# A minibinder against a nematode SXP/RAL-2 protein

The target is an SXP/RAL-2 family protein with an Ani s 5-like cation-binding domain, from the nematode Steinernema hermaphroditum.

Target sequence: MKYLVAILALSALAYGQEAEANGVVEGTAVDAAGGAHHEHFKHPPIIEEAIKSFSAKGKEALKQIGKEAMEAFKKGQPIDKDQLMAKLKEASPEDAQKLDDAHKKLEDEVKTLSPAAQAVHDLAKKMHEAGKKPSAADIQAYAKGLKELPDGDRAKYFALFPSAKDFFDGPHFQDALEGKTEWGKKQ

Starting binder, 64 residues: MKEETKKKLEKMSLEELGRLIDKEYPKLAIAILRGTEPPQYIKEIADYLELAIEVYKEKKRKAQ

This is the structural model for those sequences.
Amino acid sequence: MKYLVAILALSALAYGQEAEANGVVEGTAVDAAGGAHHEHFKHPPIIEEAIKSFSAKGKEALKQIGKEAMEAFKKGQPIDKDQLMAKLKEASPEDAQKLDDAHKKLEDEVKTLSPAAQAVHDLAKKMHEAGKKPSAADIQAYAKGLKELPDGDRAKYFALFPSAKDFFDGPHFQDALEGKTEWGKKQ
Amino acid sequence: MKEETKKKLEKMSLEELGRLIDKEYPKLAIAILRGTEPPQYIKEIADYLELAIEVYKEKKRKAQ
Repeated sequence: MKYLVAILALSALAYGQEAEANGVVEGTAVDAAGGAHHEHFKHPPIIEEAIKSFSAKGKEALKQIGKEAMEAFKKGQPIDKDQLMAKLKEASPEDAQKLDDAHKKLEDEVKTLSPAAQAVHDLAKKMHEAGKKPSAADIQAYAKGLKELPDGDRAKYFALFPSAKDFFDGPHFQDALEGKTEWGKKQ
Repeated sequence: MKEETKKKLEKMSLEELGRLIDKEYPKLAIAILRGTEPPQYIKEIADYLELAIEVYKEKKRKAQ
């Protein structure tokens, strides 16, 4: 069941970005060298390292997969993650393997975290795997889990998931804690 | 935020916008294929991409 469009439509309205969009580029040098826009949408470092090692074929395939996903989003169509992964495997089986290996390595690193931090990760996994719009309650549980972590455990979690730090420090975290994440329909 | 971000994207050239869009598509792909970050991450990337594409198309239309 593919509900990524519904997830996209509801979740992001509540998380409208700052006016500068994480140091938005004015079409200057920051843009050319991997500008601020790249930096504020960071994947886990383990995943980023694997992507750096992708062949030109693998990088092109990722671009085409992103385009296909974006077209499905615009048309309100579900996104079939298995079909998209199959496209990566077809274009570059070696790069698809690199991504799978990196994902397994990331999951192994999560196993070194405290049980509470692993539970927070399990919430994120369940929401992604469900393939449907996360409820305000699901997002609230994730936010509460992050807040309730001891500072040291939370720091280790953020080292694996920098985007979680951005969420925790971001302007919408308090709304998530209160179960109001679907609230910011317009910004 | 959307209007502020849109204004900043509008200051970029067609070439700069094209390169930005090409760099953001892989980010969206990875978030979908292997994302286990906060549930809003995919939406943030997709919204930014949608806005950038919208600005690109309008700027290209005006360039005639």

The site is largely helical. Helix 2 of the binder lies against target L62, K63, M70 and L99, the following loop passes target H128, and helix 3 runs by target F41. Everything said here about structure and binding comes from computation, not measurement.

Each step makes two substitutions in the reference, the best design so far, and they are kept only if they improve on it.

## Contacts around target M70 and F41

Step 1 makes E16H/L49F in the starting binder. E16 has no stable partner, while L49 rests on target M70. With E16H/L49F applied, predicted binding is greatly reduced. No reliable pose emerges, so contacts cannot explain the loss, although a rigid ring may fit poorly where leucine sat.

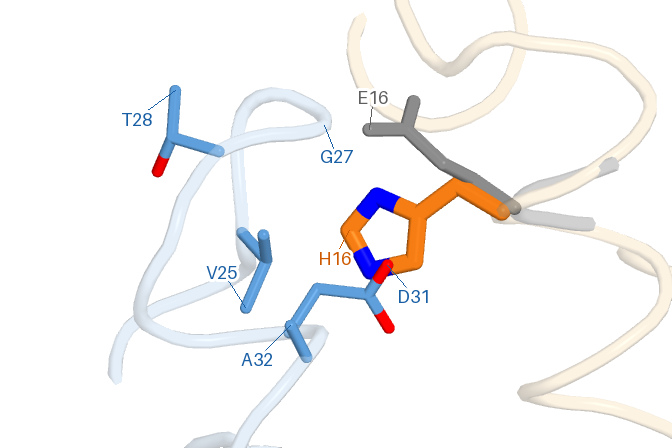
E16H near target V25, T28 and D31, with the variant laid onto the earlier pose, the old side chain gray, the new one orange and target residues blue. Here and below, any dashes link polar atoms that lie close in one sampled model; the text counts only contacts that most of the models share.

Step 2, D47S/L49Y, replaces the same leucine along with D47, which only grazes target F73. If you make these substitutions, predicted binding goes down sharply. Again there is no trustworthy pose. Both variants place an aromatic ring at position 49, which suggests limited room there, though neither tests it alone.

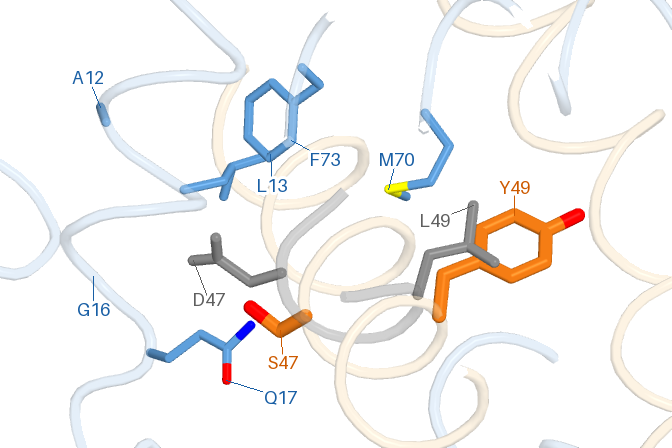
L49Y and D47S with target A12, L13, M70 and F73.

Step 3 is L28E/L33M. L28 lies on target M70, and L33 on target I65, L84 and M85. If the binder takes on this pair, its engagement is predicted to be impaired. The new side chains keep those partners, but the pose moves and binder E37 loses its backbone hydrogen bond to target H128. These nonpolar surfaces may prefer leucine's shape to a carboxylate or a flexible chain.

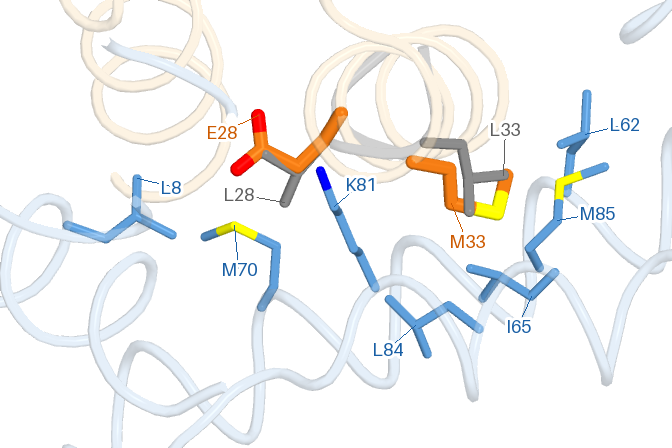
L33M and L28E with target I65, M70, L84 and M85.

Step 4, I45M/Y48M, changes an isoleucine that touches target F41 and a tyrosine that touches target H37. The computed result is weaker binding. M45 still reaches the phenylalanine, but M48 finds no lasting partner and the binder shifts. Losing the tyrosine's broad face could account for some of the decline.

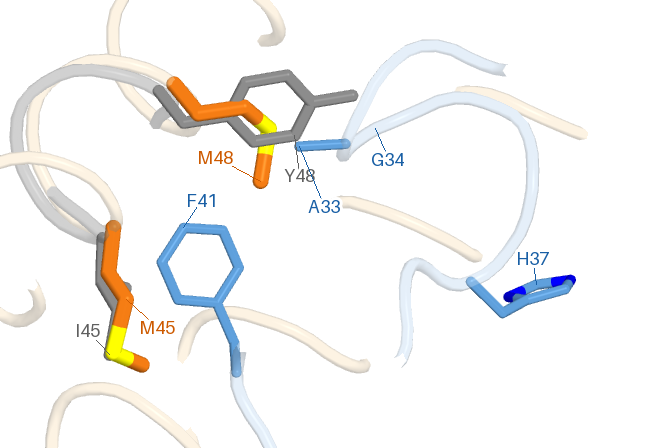
Y48M and I45M with target H37 and F41.

## The end of helix 2 and the loop

Step 5 introduces R34L/D47E. R34 lies against target L99 and H103 and forms a salt bridge with target D100, while D47 skims target F73. Following R34L/D47E, the binder is predicted to bind more tightly, and this variant becomes the reference. In an adjusted pose, L34 meets target P44 and I47, and the longer E47 settles against F73. Nonpolar packing may be worth more than the lost salt bridge, but either substitution could supply the gain.

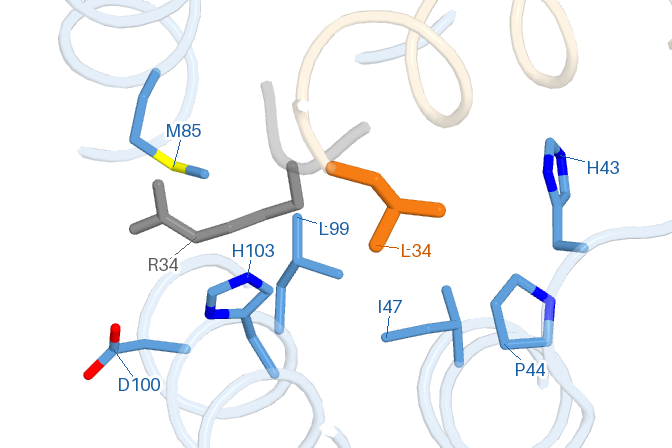
R34L with target P44, I47, L99, D100 and H103.

Step 6 is K23R/E37Q. K23 has no steady partner, whereas E37 hydrogen-bonds to target S163 and, through the backbone, to target H128. This variant is expected to bind less tightly than the reference. R23 remains free. Q37 keeps the S163 bond and adds bonds to target H43 and the backbone of target K42, while the H128 bond passes to binder I32. The contacts offer no clear explanation, although the lost negative charge may matter near the target's lysine and histidines.

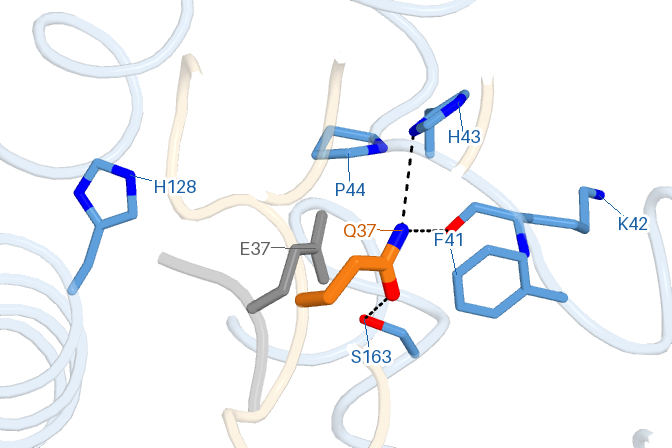
E37Q with target K42, H43, H128 and S163.

## The binding faces of helices 2 and 3

Step 7 makes L28M/A46L. L28 now touches target A69 and M70, and A46 touches target F73. With both applied, predicted binding is much reduced. M28 trades A69 for target G66, L46 stays on F73, and the pose shifts. Either the loss of leucine's shape at 28 or branched bulk at 46 might disturb the fit.

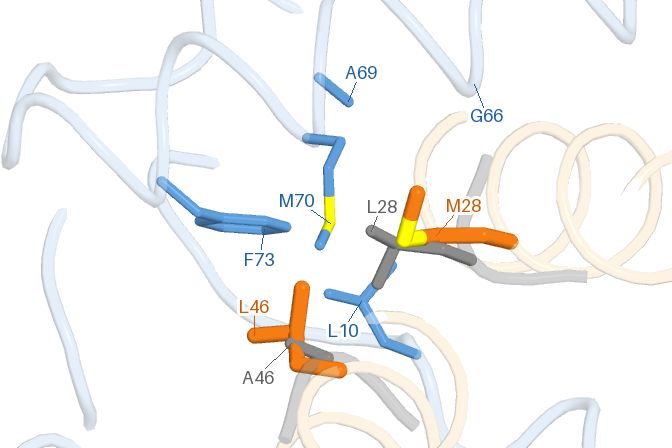
L28M and A46L with target G66, A69, M70 and F73.

Step 8, Y25L/Y41T, replaces two tyrosines. Y25 covers target K63, G66, K67 and M70. Y41 contacts target F41 and S163 and hydrogen-bonds to the backbone of target K42. If you make these substitutions, predicted binding stays about where it was, so the reference stands. L25 gives up M70 and T41 loses the hydrogen bond, but their other partners remain, which may be why neither ring seems essential.

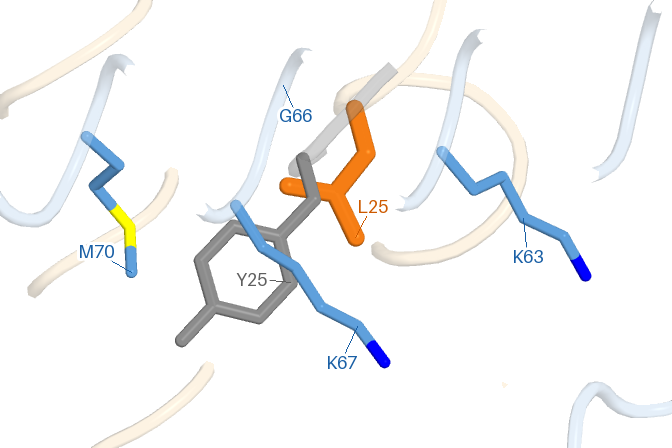
Y25L with target K63, G66, K67 and M70.

Step 9 pairs K23R, at a position without steady contacts, with I32V, whose isoleucine lies on target I79 and K81. If the binder takes on K23R/I32V, its modelled engagement is preserved, and the reference is unchanged. Valine reaches both partners, so the extra carbon appears dispensable. R23 again stays free, and its tolerance here points to E37Q as the likelier cause of the loss in step 6.

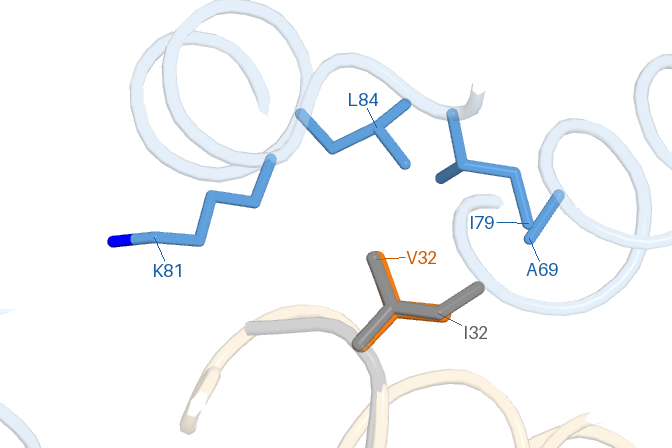
I32V with target I79 and K81.

Step 10 is Y25F/E44P. Y25 spans target K63, G66, K67 and M70, and E44 touches target F41 and H172. The computation gives far weaker binding. F25 retains the tyrosine's partners, while P44 moves onto target H40 in a displaced pose. Proline is the natural suspect, since it lacks the amide hydrogen that helical bonding uses and may distort helix 3.

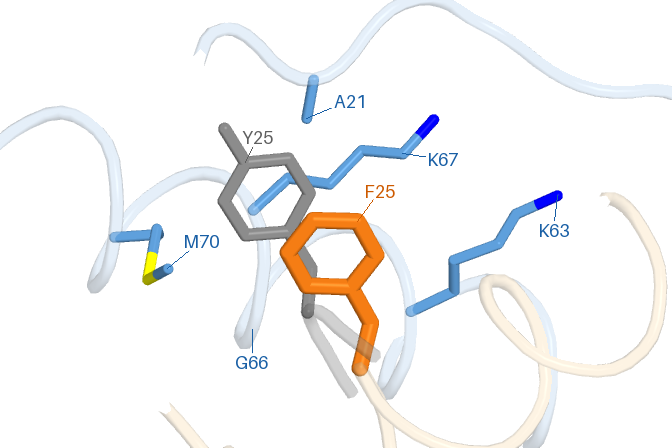
Y25F with target K63, G66, K67 and M70.

Step 11 makes E16M/I30V. E16 has no stable contact, while I30 sits among target H43, I51, L62 and L99. Following these substitutions, the binder is expected to bind about as tightly as the reference, which is retained. M16 stays unengaged, and V30 loses only L99, so a smaller branched residue seems adequate. That position 16 accepts methionine also adds some weight to the case against L49F in step 1.

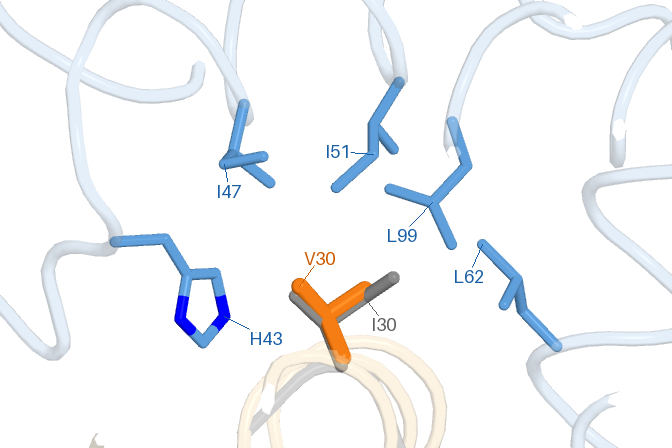
I30V with target H43, I51, L62 and L99.

## Around the turn into helix 3

Step 12 is L20V/L33K. L20 just brushes target H38, and L33 nestles against target L84, M85 and L99. This variant is predicted to bind less tightly than the reference. V20 has no steady contact. K33 leaves L84, reaches target H103 and forms a salt bridge with target D100, while binder E47 comes away from target F73. The new ion pair may not repay the cost of putting a charge in a nonpolar patch.

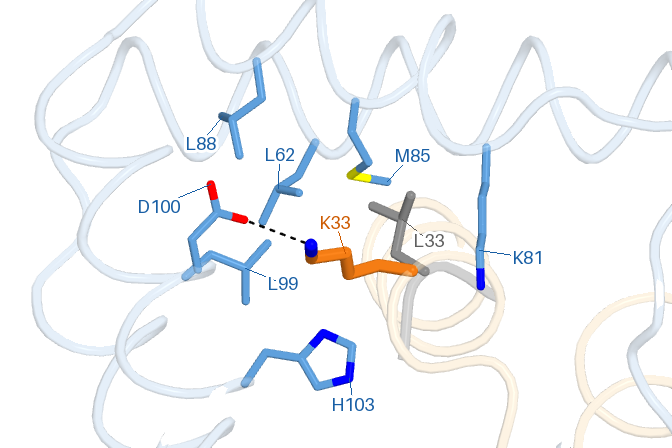
L33K with target M85, L99, D100 and H103.

Step 13, L20F/L34F, enlarges the leucine that skims target H38 and the one on target P44 and I47. With both applied, predicted binding is severely reduced. F20 touches target A33, and F34 turns to target M85, L99 and H103 as the binder shifts. The ring may not fit where L34 sat, although F20 could also be responsible.

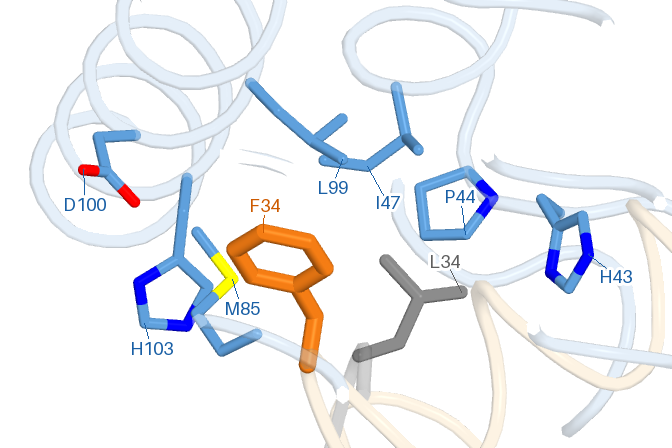
L34F with target P44, I47, M85, L99 and H103.

Step 14 introduces P39S/K43F. P39 contacts target M127, P134, I139 and W183. K43 lies on target F73 and hydrogen-bonds to the backbone of target K185. If you make P39S/K43F, predicted binding goes up, and the pair joins the reference. S39 hydrogen-bonds to the backbones of target M127 and K132, and F43 lies against target F73, K132 and K133. In the new pose, binder A31 and I32 form backbone bonds to target H128. Serine can donate hydrogen bonds as proline cannot, and a ring suits both an aromatic neighbor and the aliphatic stems of lysines, so both may contribute.

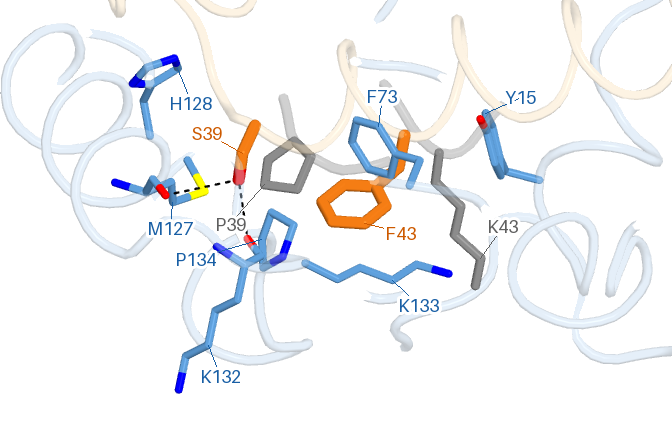
K43F and P39S with target F73, M127, K132, K133 and P134.

## Helix 2 beside target L62 and K63

Step 15 is M1S/P26I. M1 has no stable contact, and P26 touches target K63. If the binder takes on this pair, its computed engagement is enhanced, and the variant becomes the reference. S1 stays free, while I26 spreads across target K59, L62 and K63. Binder K27 regains a backbone bond to target H43, and binder E44 bonds to target W183. Isoleucine is the more plausible contributor, as it adds nonpolar surface and removes a proline from within a helix.

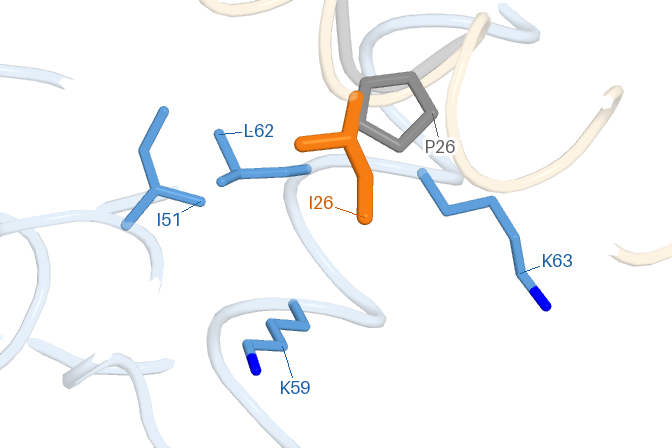
P26I with target K59, L62 and K63.

Step 16 combines T5S, at a position with no steady partner, with Y25F, on the patch formed by target K63, G66, K67 and M70. Computed binding is essentially unaltered, and neither substitution is kept. S5 stays free and F25 covers the same patch, so the hydroxyl seems unnecessary. Although the reference has changed since step 10, this further implicates E44P there.

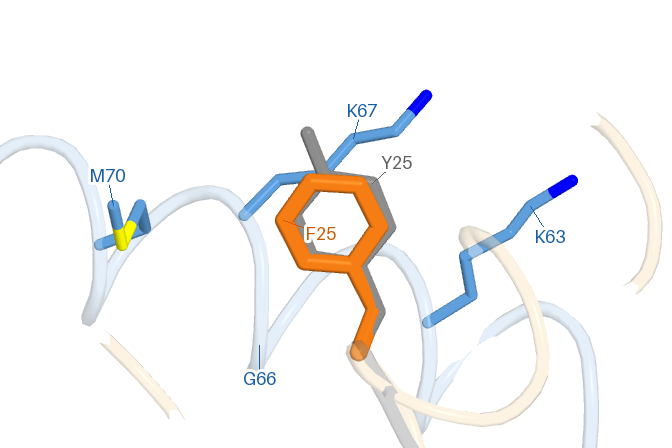
Y25F with target K63, G66, K67 and M70.

Step 17 makes A29S/A46Q. A29 sits against target L62 and I65, and A46 against target F73. Following these substitutions, the binder is predicted to bind about as tightly as the reference, which stays in place. S29 keeps its partners and hydrogen-bonds to the backbones of target L62 and G66, perhaps just offsetting the cost of burying a hydroxyl. Q46 contacts target M70 as well as F73, so size alone at position 46 is unlikely to explain step 7.

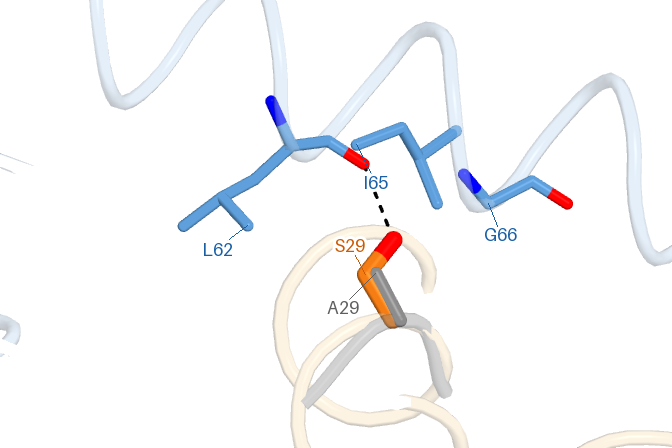
A29S with target L62, I65 and G66.

Step 18, A29E/E44F, replaces the alanine on target L62 and I65 and the glutamate bonded to target W183. This variant is expected to bind far less tightly than the reference. E29 leaves L62 and lies against target I65 and L84, while F44 touches W183 without the hydrogen bond. A large, charged side chain probably suits this nonpolar spot poorly, but the loss of E44 may count too.

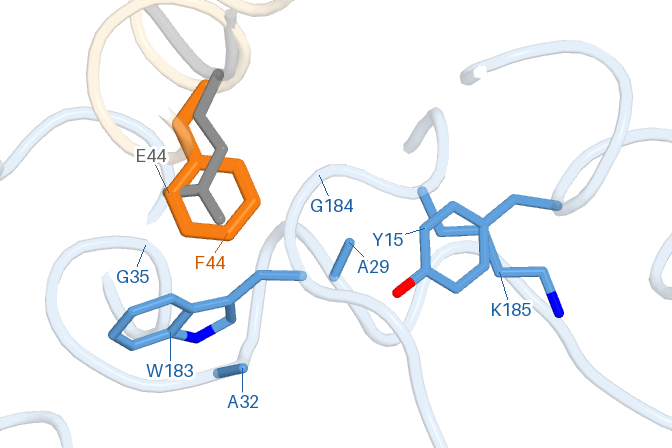
E44F with target Y15, W183 and K185.

## What the target wants

The best design overall is the reference from step 15. It carries M1S/P26I/R34L/P39S/K43F/D47E, has a confidently modelled interface, and is predicted to bind far better than the starting binder.

Final binder: SKEETKKKLEKMSLEELGRLIDKEYIKLAIAILLGTEPSQYIFEIAEYLELAIEVYKEKKRKAQ

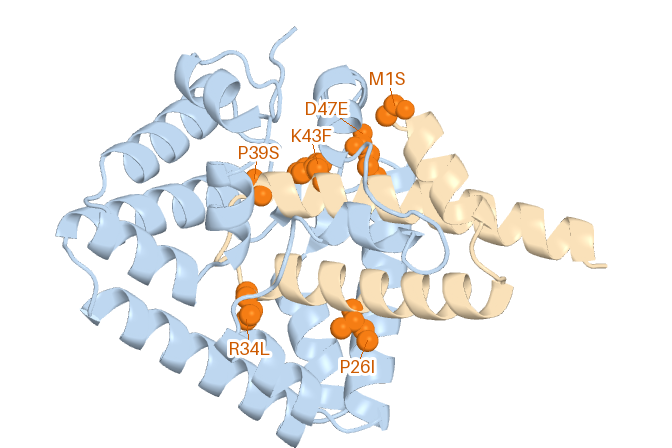
The final complex, with the target pale blue, the binder pale orange and side chains that differ from the start as orange spheres.

The predictions favor a nonpolar face on binder helix 2: isoleucine at 26 against target K59, L62 and K63, leucine at 28 on target M70, and leucines at 33 and 34 on the surface formed by target I47, L84, M85 and L99. Position 29 suits a small residue, alanine or serine. Positions 30 and 32 accept isoleucine or valine, and 25 accepts tyrosine, phenylalanine or leucine.

In the loop and helix 3, the predictions favor glutamate at 37, serine at 39 to bond with the target backbone, and phenylalanine at 43 between target F73, K132 and K133. They also support glutamate at 44 beside target W183 and at 47, and leucine at 49 on target M70.

They disfavor charges at 28, 29 and 33, methionine at 28 and 33 or at 45 and 48 together, aromatic rings at 34 and 49, and proline or phenylalanine at 44. Because every substitution comes with a partner, these preferences remain inferences. Taken together, the predictions favor well-fitted nonpolar side chains and backbone hydrogen bonds over a salt bridge to target D100.